Engineer: The target is an archaeal nitroreductase domain-containing protein.

Target sequence: MSGVRVIMPSEMALLDGINSLRSVRKFKPDPITDDKLKTVLESASKAASGSNTQPWEFVVVRDAKLKARLKEPMLRTWLARLAGSTGMSPRMRDVYDEATEMLRNTETVPIIIYCCVDLSRVGKSEEVRYASIYPAVQNLMLAAHALGLATCLTVHGSTPTRGEPEVKKILGVPEHVKVACLVYIGYPAVRLGHPKRKPIEKFVHNDRW

Starting minibinder: SEKLKKEVRKQQKEAEEELANLPVEEAEEVLEAVQALQKKIKGIATLTFPSSKGVIKIVVVGEELAEEFEDPLDAFN

Backbone model:
Amino acid sequence: MSGVRVIMPSEMALLDGINSLRSVRKFKPDPITDDKLKTVLESASKAASGSNTQPWEFVVVRDAKLKARLKEPMLRTWLARLAGSTGMSPRMRDVYDEATEMLRNTETVPIIIYCCVDLSRVGKSEEVRYASIYPAVQNLMLAAHALGLATCLTVHGSTPTRGEPEVKKILGVPEHVKVACLVYIGYPAVRLGHPKRKPIEKFVHNDRW
Amino acid sequence: SEKLKKEVRKQQKEAEEELANLPVEEAEEVLEAVQALQKKIKGIATLTFPSSKGVIKIVVVGEELAEEFEDPLDAFN
């Protein structure tokens, strides 16, 4: 009986999802249904935000020709960062090679989601508004995982050094909205083990540092 | 030394800014040259690349020293 997996849509325990979530950079071409995408995006919107301002704006890209256009500024700036950052250990080379390959094949990933922040709302610091995006993105990734999808969070297309001006021009993103990050999403083409994480003693400090 | 690491990172960031203006094809050529040099050297060297946008100098750290100079890129796991 151990090792028997019962797959039911409503039965991934929360802690199992948190413990097994990890980035996947190889995806099957299978389309994601509108119902699953809706669930993923609704889950993102359940996150806390500063004063409940909900400053997230999601640009969902399915169109392969549009993904191919978006790829160029992201790939160019990524290659520049790789070439300019030569402290790459052999251990990290495999991760960076996978990330590069995924980026070269952006148009084959079923959906990419630009996770943006609306900075037009008054009364909140830029820090608080950005801080509201990542809880939503984490919910997005956990919900996708619960539905049998895989995701990869990246910052391609955010900031001027990662191609943001060109990405915004291609997508028609208004000046007052910033790209915070990008999520690749699809059915996983690979099976990966649990991620390695530091033991809690290395980052928990009781009462004092 | 932390002073050397800071200087290397500063120069790498300056090179990154120049490299981001290159066509993808040239950026790929630079990356290949950097990676080949990393495998050959045991310390730190400078690669000079004559690009379509001018000469670019890139500080390259050999693989054995890489962890000491590593500046994690945006690859989440």

Analyst: Every structure and binding outcome here is computed rather than measured.

Engineer: Does L19V+Q38M+L73I+F76Y push the binder's affinity up or down?

Analyst: Neither, the prediction suggests, so the starting design stays. Binder Val19 keeps target Ala80 but loses Ala83, while binder Met38 settles against target Met88. Binder Ile73 adds target Arg81 but gives up a backbone hydrogen bond to Tyr96. Gains and losses may cancel.

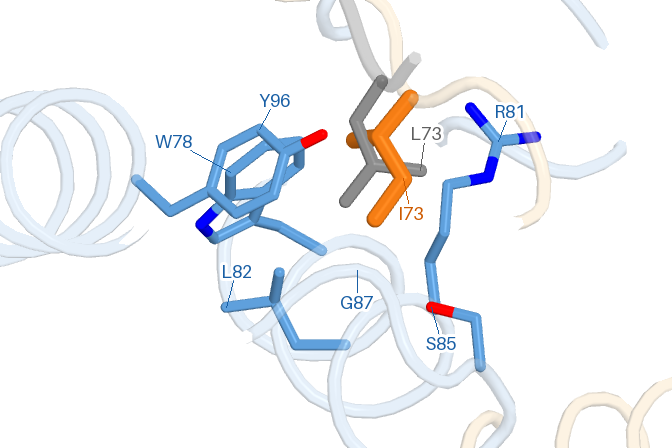
L73I, old side chain gray and new orange, with target Trp78, Arg81, Leu82 and Tyr96 in blue. Only one of the repeated predictions is pictured each time, with dashes for its possible hydrogen bonds; the text goes by what most predictions agree on, which may be fewer bonds.

Engineer: After L19I+Q35W, does binding go down?

Analyst: No, predicted binding stays level, and neither substitution is kept. On the binder's second helix, Trp35 rests against target Met88 and Arg93, which glutamine only grazed. However, binder Ile19 loses target Ala83, and binder Glu70 loses its salt bridge to target Arg91.

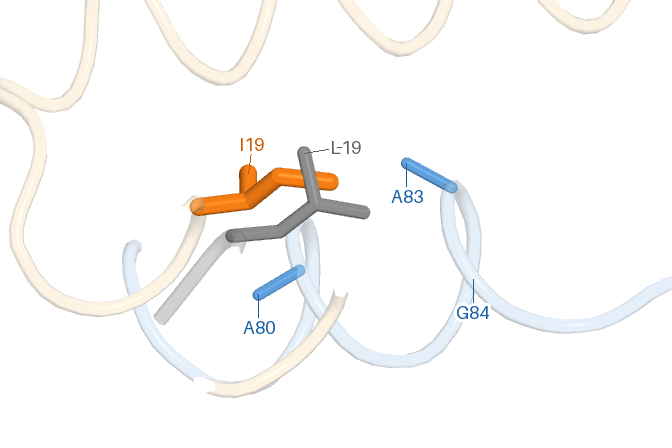
L19I beside target Ala80, Ala83 and Gly84.

Engineer: Does V24K+E63Q+E70I+D74N make the association less stable?

Analyst: Yes, it is predicted to be far less stable, with no reliable placement of the binder. The three replaced acids had paired with target Arg93, Arg91, Arg81 and Arg162. Removing them while putting lysine near target Arg76 plausibly spoils the charge match.

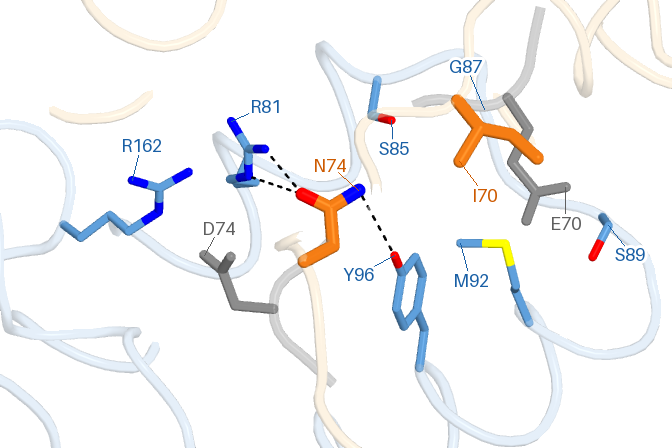
D74N and E70I with target Arg81, Met92, Tyr96 and Arg162.

Engineer: If we introduce L22H+V60L, should the binder improve?

Analyst: No, expect no meaningful change, and the starting design stays. Binder His22, like the leucine, only brushes target Arg76. Leu60, on a binder strand, makes fuller contact with target Thr86, but binder Leu73 slips off target Trp78 and Leu82.

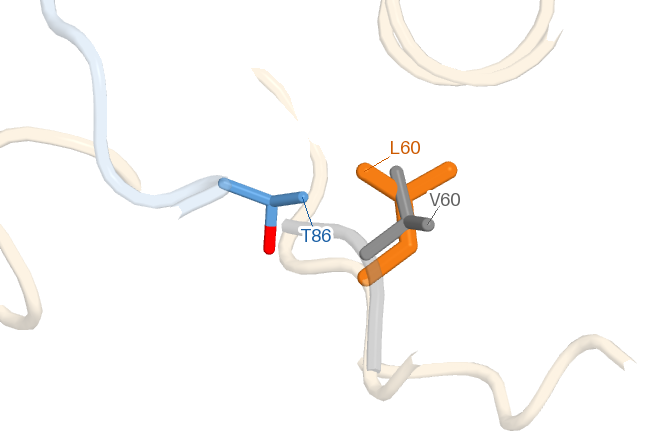
V60L beside target Thr86.

Engineer: How would you describe the impact of V61A+E63M+D74N+F76D on binding?

Analyst: Negligible, by prediction, so none is kept. Binder positions 63 and 74 lose their salt bridges, and Asp76 lacks phenylalanine's packing against target Leu153, Thr154 and Val155. Binder Ala61 and Gln12 gain hydrogen bonds to the target backbone at Thr86 and Ser85, though that hardly explains why so much loss is tolerated.

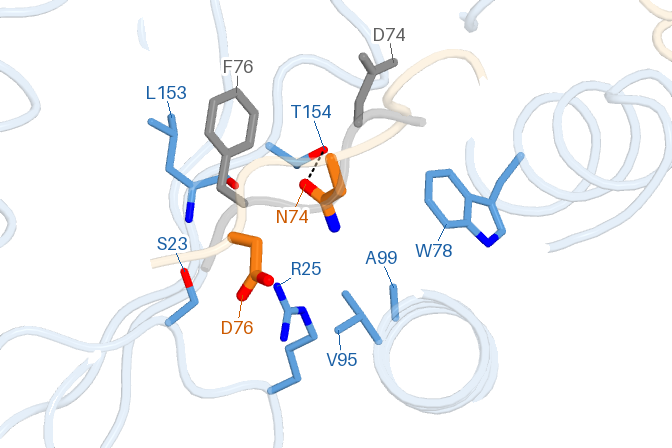
F76D and D74N with target Ser23, Arg25, Trp78 and Thr154.

Engineer: Which way does V24D+E63F move affinity?

Analyst: Far down in the prediction, which yields no dependable binding arrangement. Binder Val24 had nestled against target Glu72, Leu75 and Arg76, where a charge may be costly to bury. Binder Phe63 also cannot form glutamate's salt bridge to target Arg93, though the previous trial tolerated that loss.

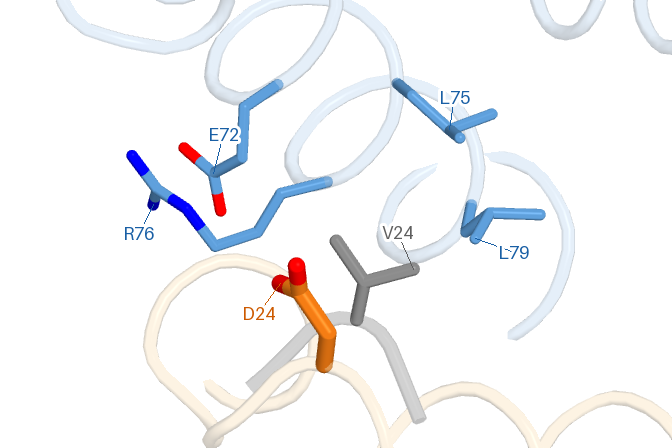
V24D laid onto the earlier design's pose, near target Glu72, Leu75, Arg76 and Leu79.

Engineer: Does binding fall after A20L+E28P?

Analyst: Yes, predicted binding falls sharply, and the binder's position becomes uncertain. Its Ala20 had made a backbone hydrogen bond to target Arg76, and its Glu28 lay against target Leu79. Leucine may crowd that close approach, or proline may disrupt the binder's second helix.

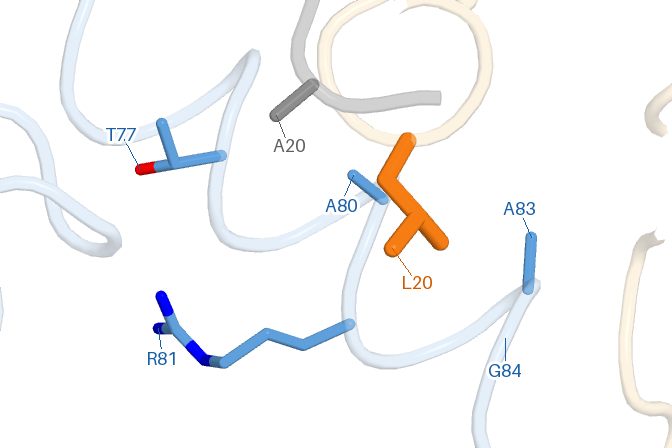
A20L laid onto the earlier design's pose, near target Thr77, Ala80 and Arg81.

Engineer: Does E16R+E28V destabilize the complex?

Analyst: Yes, the modelled association is less stable. Binder Arg16 still touches target Arg81, but now brings like charges together, while the shorter binder Val28 scarcely reaches target Leu79. Either could account for the decline.

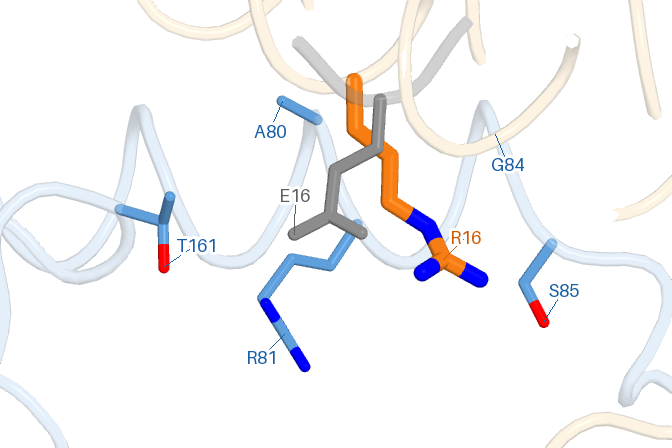
E16R beside target Ala80, Arg81 and Thr161.

Engineer: Should we expect Q12A+L73F to improve the binder?

Analyst: Yes, improvement is expected, and this becomes the best design so far. In the binder's tail, Phe73 keeps target Trp78, Leu82 and Tyr96 and adds Arg81 and Ser85, though a backbone hydrogen bond goes. Binder Ala12 largely withdraws from target Gly84 and Ser85. Neighbouring tail residues gain contacts, so better seating there may help, but neither substitution is tested alone.

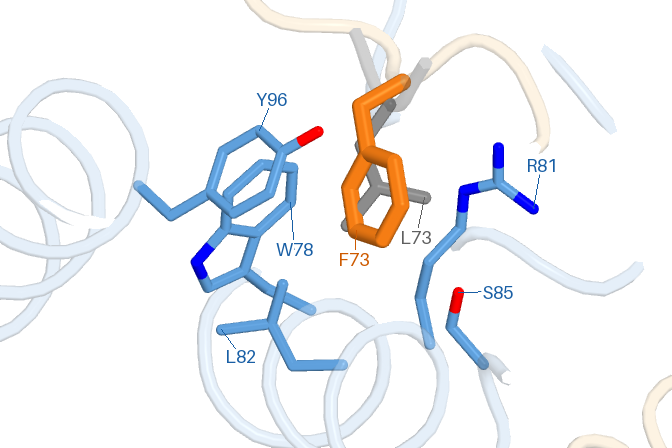
L73F among target Trp78, Arg81, Leu82, Ser85 and Tyr96.

Engineer: On that design, what impact does V24M+E63R+A66Y+P72W have?

Analyst: Strongly negative, by prediction, with no trustworthy complex. Arginine replaces the binder acid paired with target Arg93, inviting repulsion. The other substitutions add bulk where the binder already meets target Leu75, Ser89 and Arg81, so crowding is also plausible.

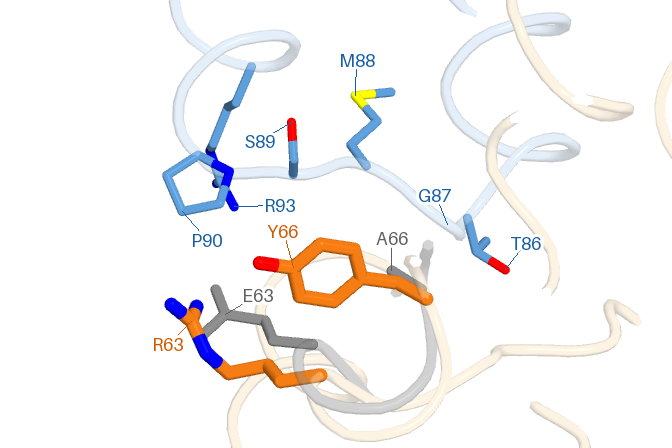
A66Y and E63R with target Ser89, Pro90 and Arg93.

Engineer: Does E16D+L19F+E70D+N77V send affinity up or down?

Analyst: Far down, as computed. Binder Asp16 keeps the salt bridge to target Arg81 but loses Arg162, and binder Asp70 loses target Arg91, suggesting that the acids' reach matters. Binder Val77 drops a hydrogen bond to target Arg25, while binder Phe19 adds contact with target Gly84.

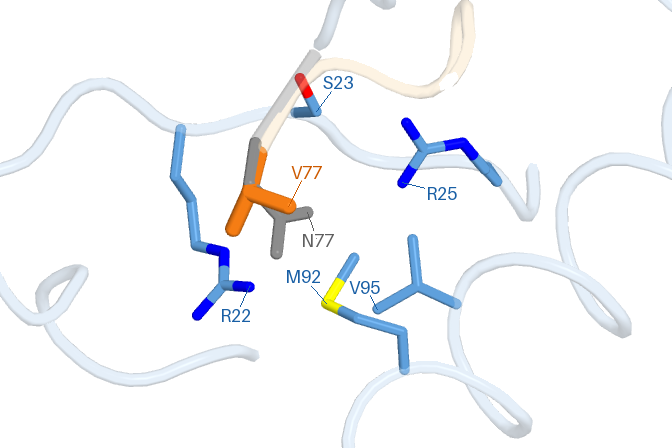
N77V near target Ser23, Arg25 and Val95.

Engineer: After Q35V+V59P, does binding go down?

Analyst: No, predicted binding goes up, and both substitutions carry forward. Binder Val35 leans on target Arg93, perhaps against its nonpolar stem, whereas glutamine only skimmed target Met88. Binder Pro59 has no lasting target contact, so any contribution from it is probably indirect.

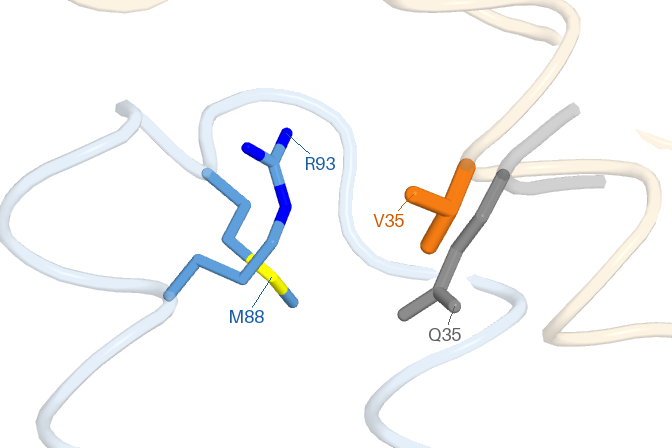
Q35V beside target Met88 and Arg93.

Engineer: Does L19Y+D74N make the association less stable?

Analyst: Yes, far less stable in the model. Binder Tyr19 keeps target Ala80 and Ala83, but binder Asn74 loses aspartate's packing and hydrogen bonds at target Thr154 and Val155. That may loosen the tail, although D74N appeared in an earlier neutral combination, and tyrosine's bulk could also matter.

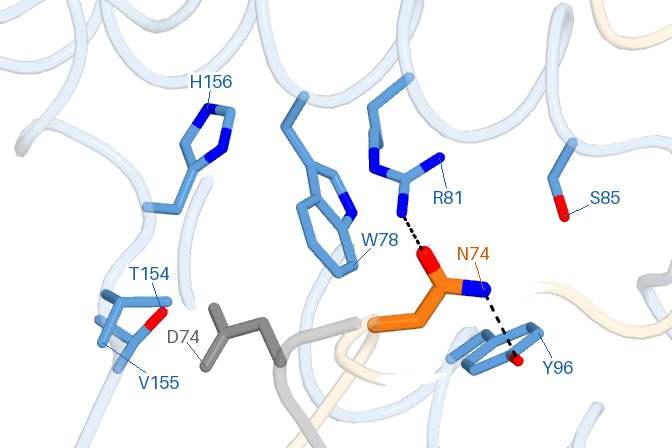
D74N with target Trp78, Arg81, Thr154 and Val155.

Engineer: If we introduce E28Q+V30A+E67D+F73L, should the binder improve?

Analyst: Yes, improvement is expected, making this the best design so far. Binder Gln28 stays against target Leu79 and trades a salt bridge with Arg104 for a hydrogen bond. Binder Asp67 pairs with target Arg91, which glutamate had let go, and binder Ala30 remains peripheral. Returning to Leu73 costs the binder contact with target Trp78 and Leu82, so the polar contacts may be compensating.

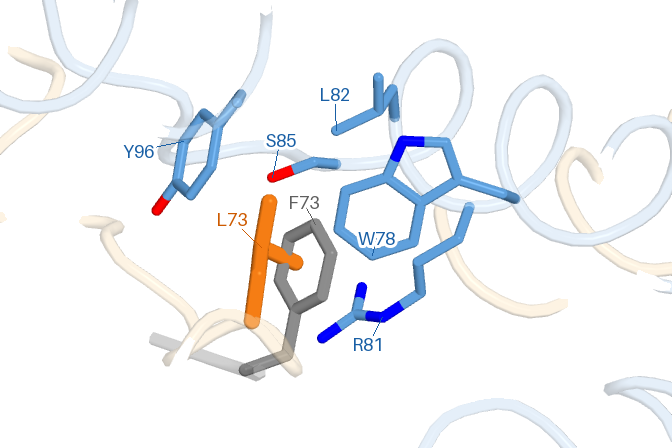
F73L among target Trp78, Arg81, Leu82 and Tyr96.

Engineer: How would you describe the impact of E16F+Q28D?

Analyst: Negative, most likely, going by the prediction. Binder Phe16 gains target Thr161 but forfeits the salt bridge to Arg162. Binder Asp28 pairs with target Arg104 yet leaves Leu79. The new contacts apparently fail to repay those lost.

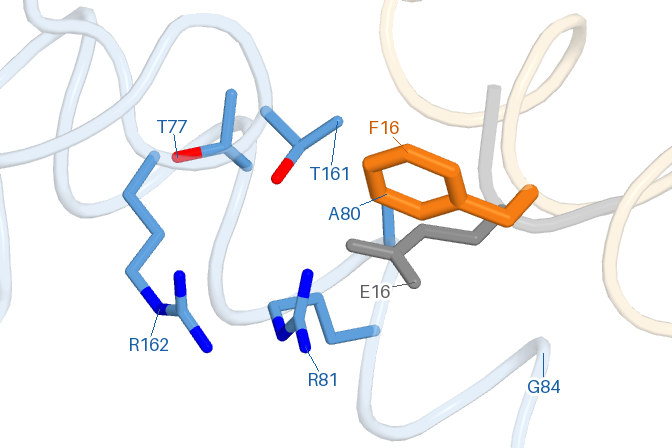
E16F near target Ala80, Arg81, Thr161 and Arg162.

Engineer: Does A12Y+A20W push affinity up or down?

Analyst: Down, by a large predicted margin. Binder Tyr12 fills in against target Gly84, Ser85 and Thr86, and binder Trp20 spreads over target Arg76, Thr77, Ala80 and Arg162. Meanwhile binder Glu16, Val34 and Glu70 lose contacts, suggesting that the large rings displace the surrounding interface.

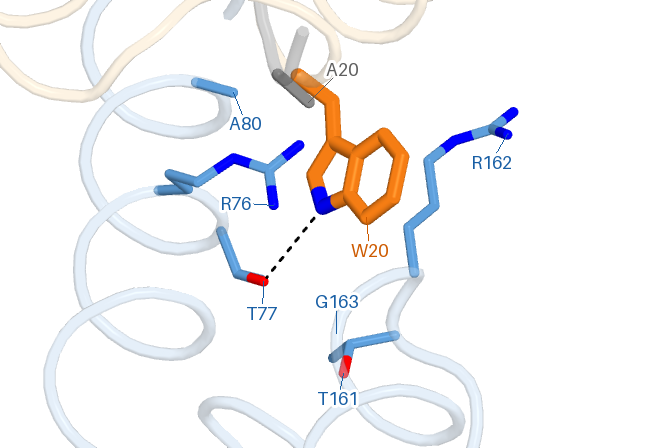
A20W with target Arg76, Thr77, Ala80 and Arg162.

Engineer: Which design ranks best overall?

Analyst: The one carrying Q12A+E28Q+V30A+Q35V+V59P+E67D, predicted to bind far better than the start.

Its sequence: SEKLKKEVRKQAKEAEEELANLPVEEAQEALEAVVALQKKIKGIATLTFPSSKGVIKIPVVGEELADEFEDPLDAFN

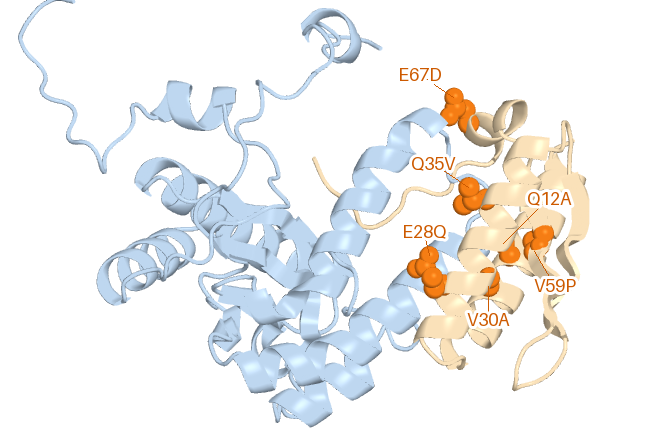
The whole final complex, target pale blue and binder pale orange, with side chains that differ from the start as orange spheres.

Engineer: What does this target want from a binder?

Analyst: The predictions favor compact nonpolar side chains along the target helix from Leu75 to Ala83, supplied by binder Leu19, Ala20, Val24, Ala27 and Leu31. Beside them, binder Gln28 reaches both target Leu79 and Arg104.

They also favor acids facing the target's arginines: binder Glu16 for Arg162, Glu63 for Arg93, Asp67 and Glu70 for Arg91, and Asp71 for Arg81. In the binder's tail, they favor a hydrophobic residue at 73 against target Tyr96, Asp74 near target Val155, and Asn77 hydrogen bonding to target Arg25.

Binder changes to avoid are aromatics at 19, bulk at 20, charge at 24, proline or short side chains at 28, and replacing Glu16 or Glu70. Since every trial combines substitutions, each of these preferences remains an inference.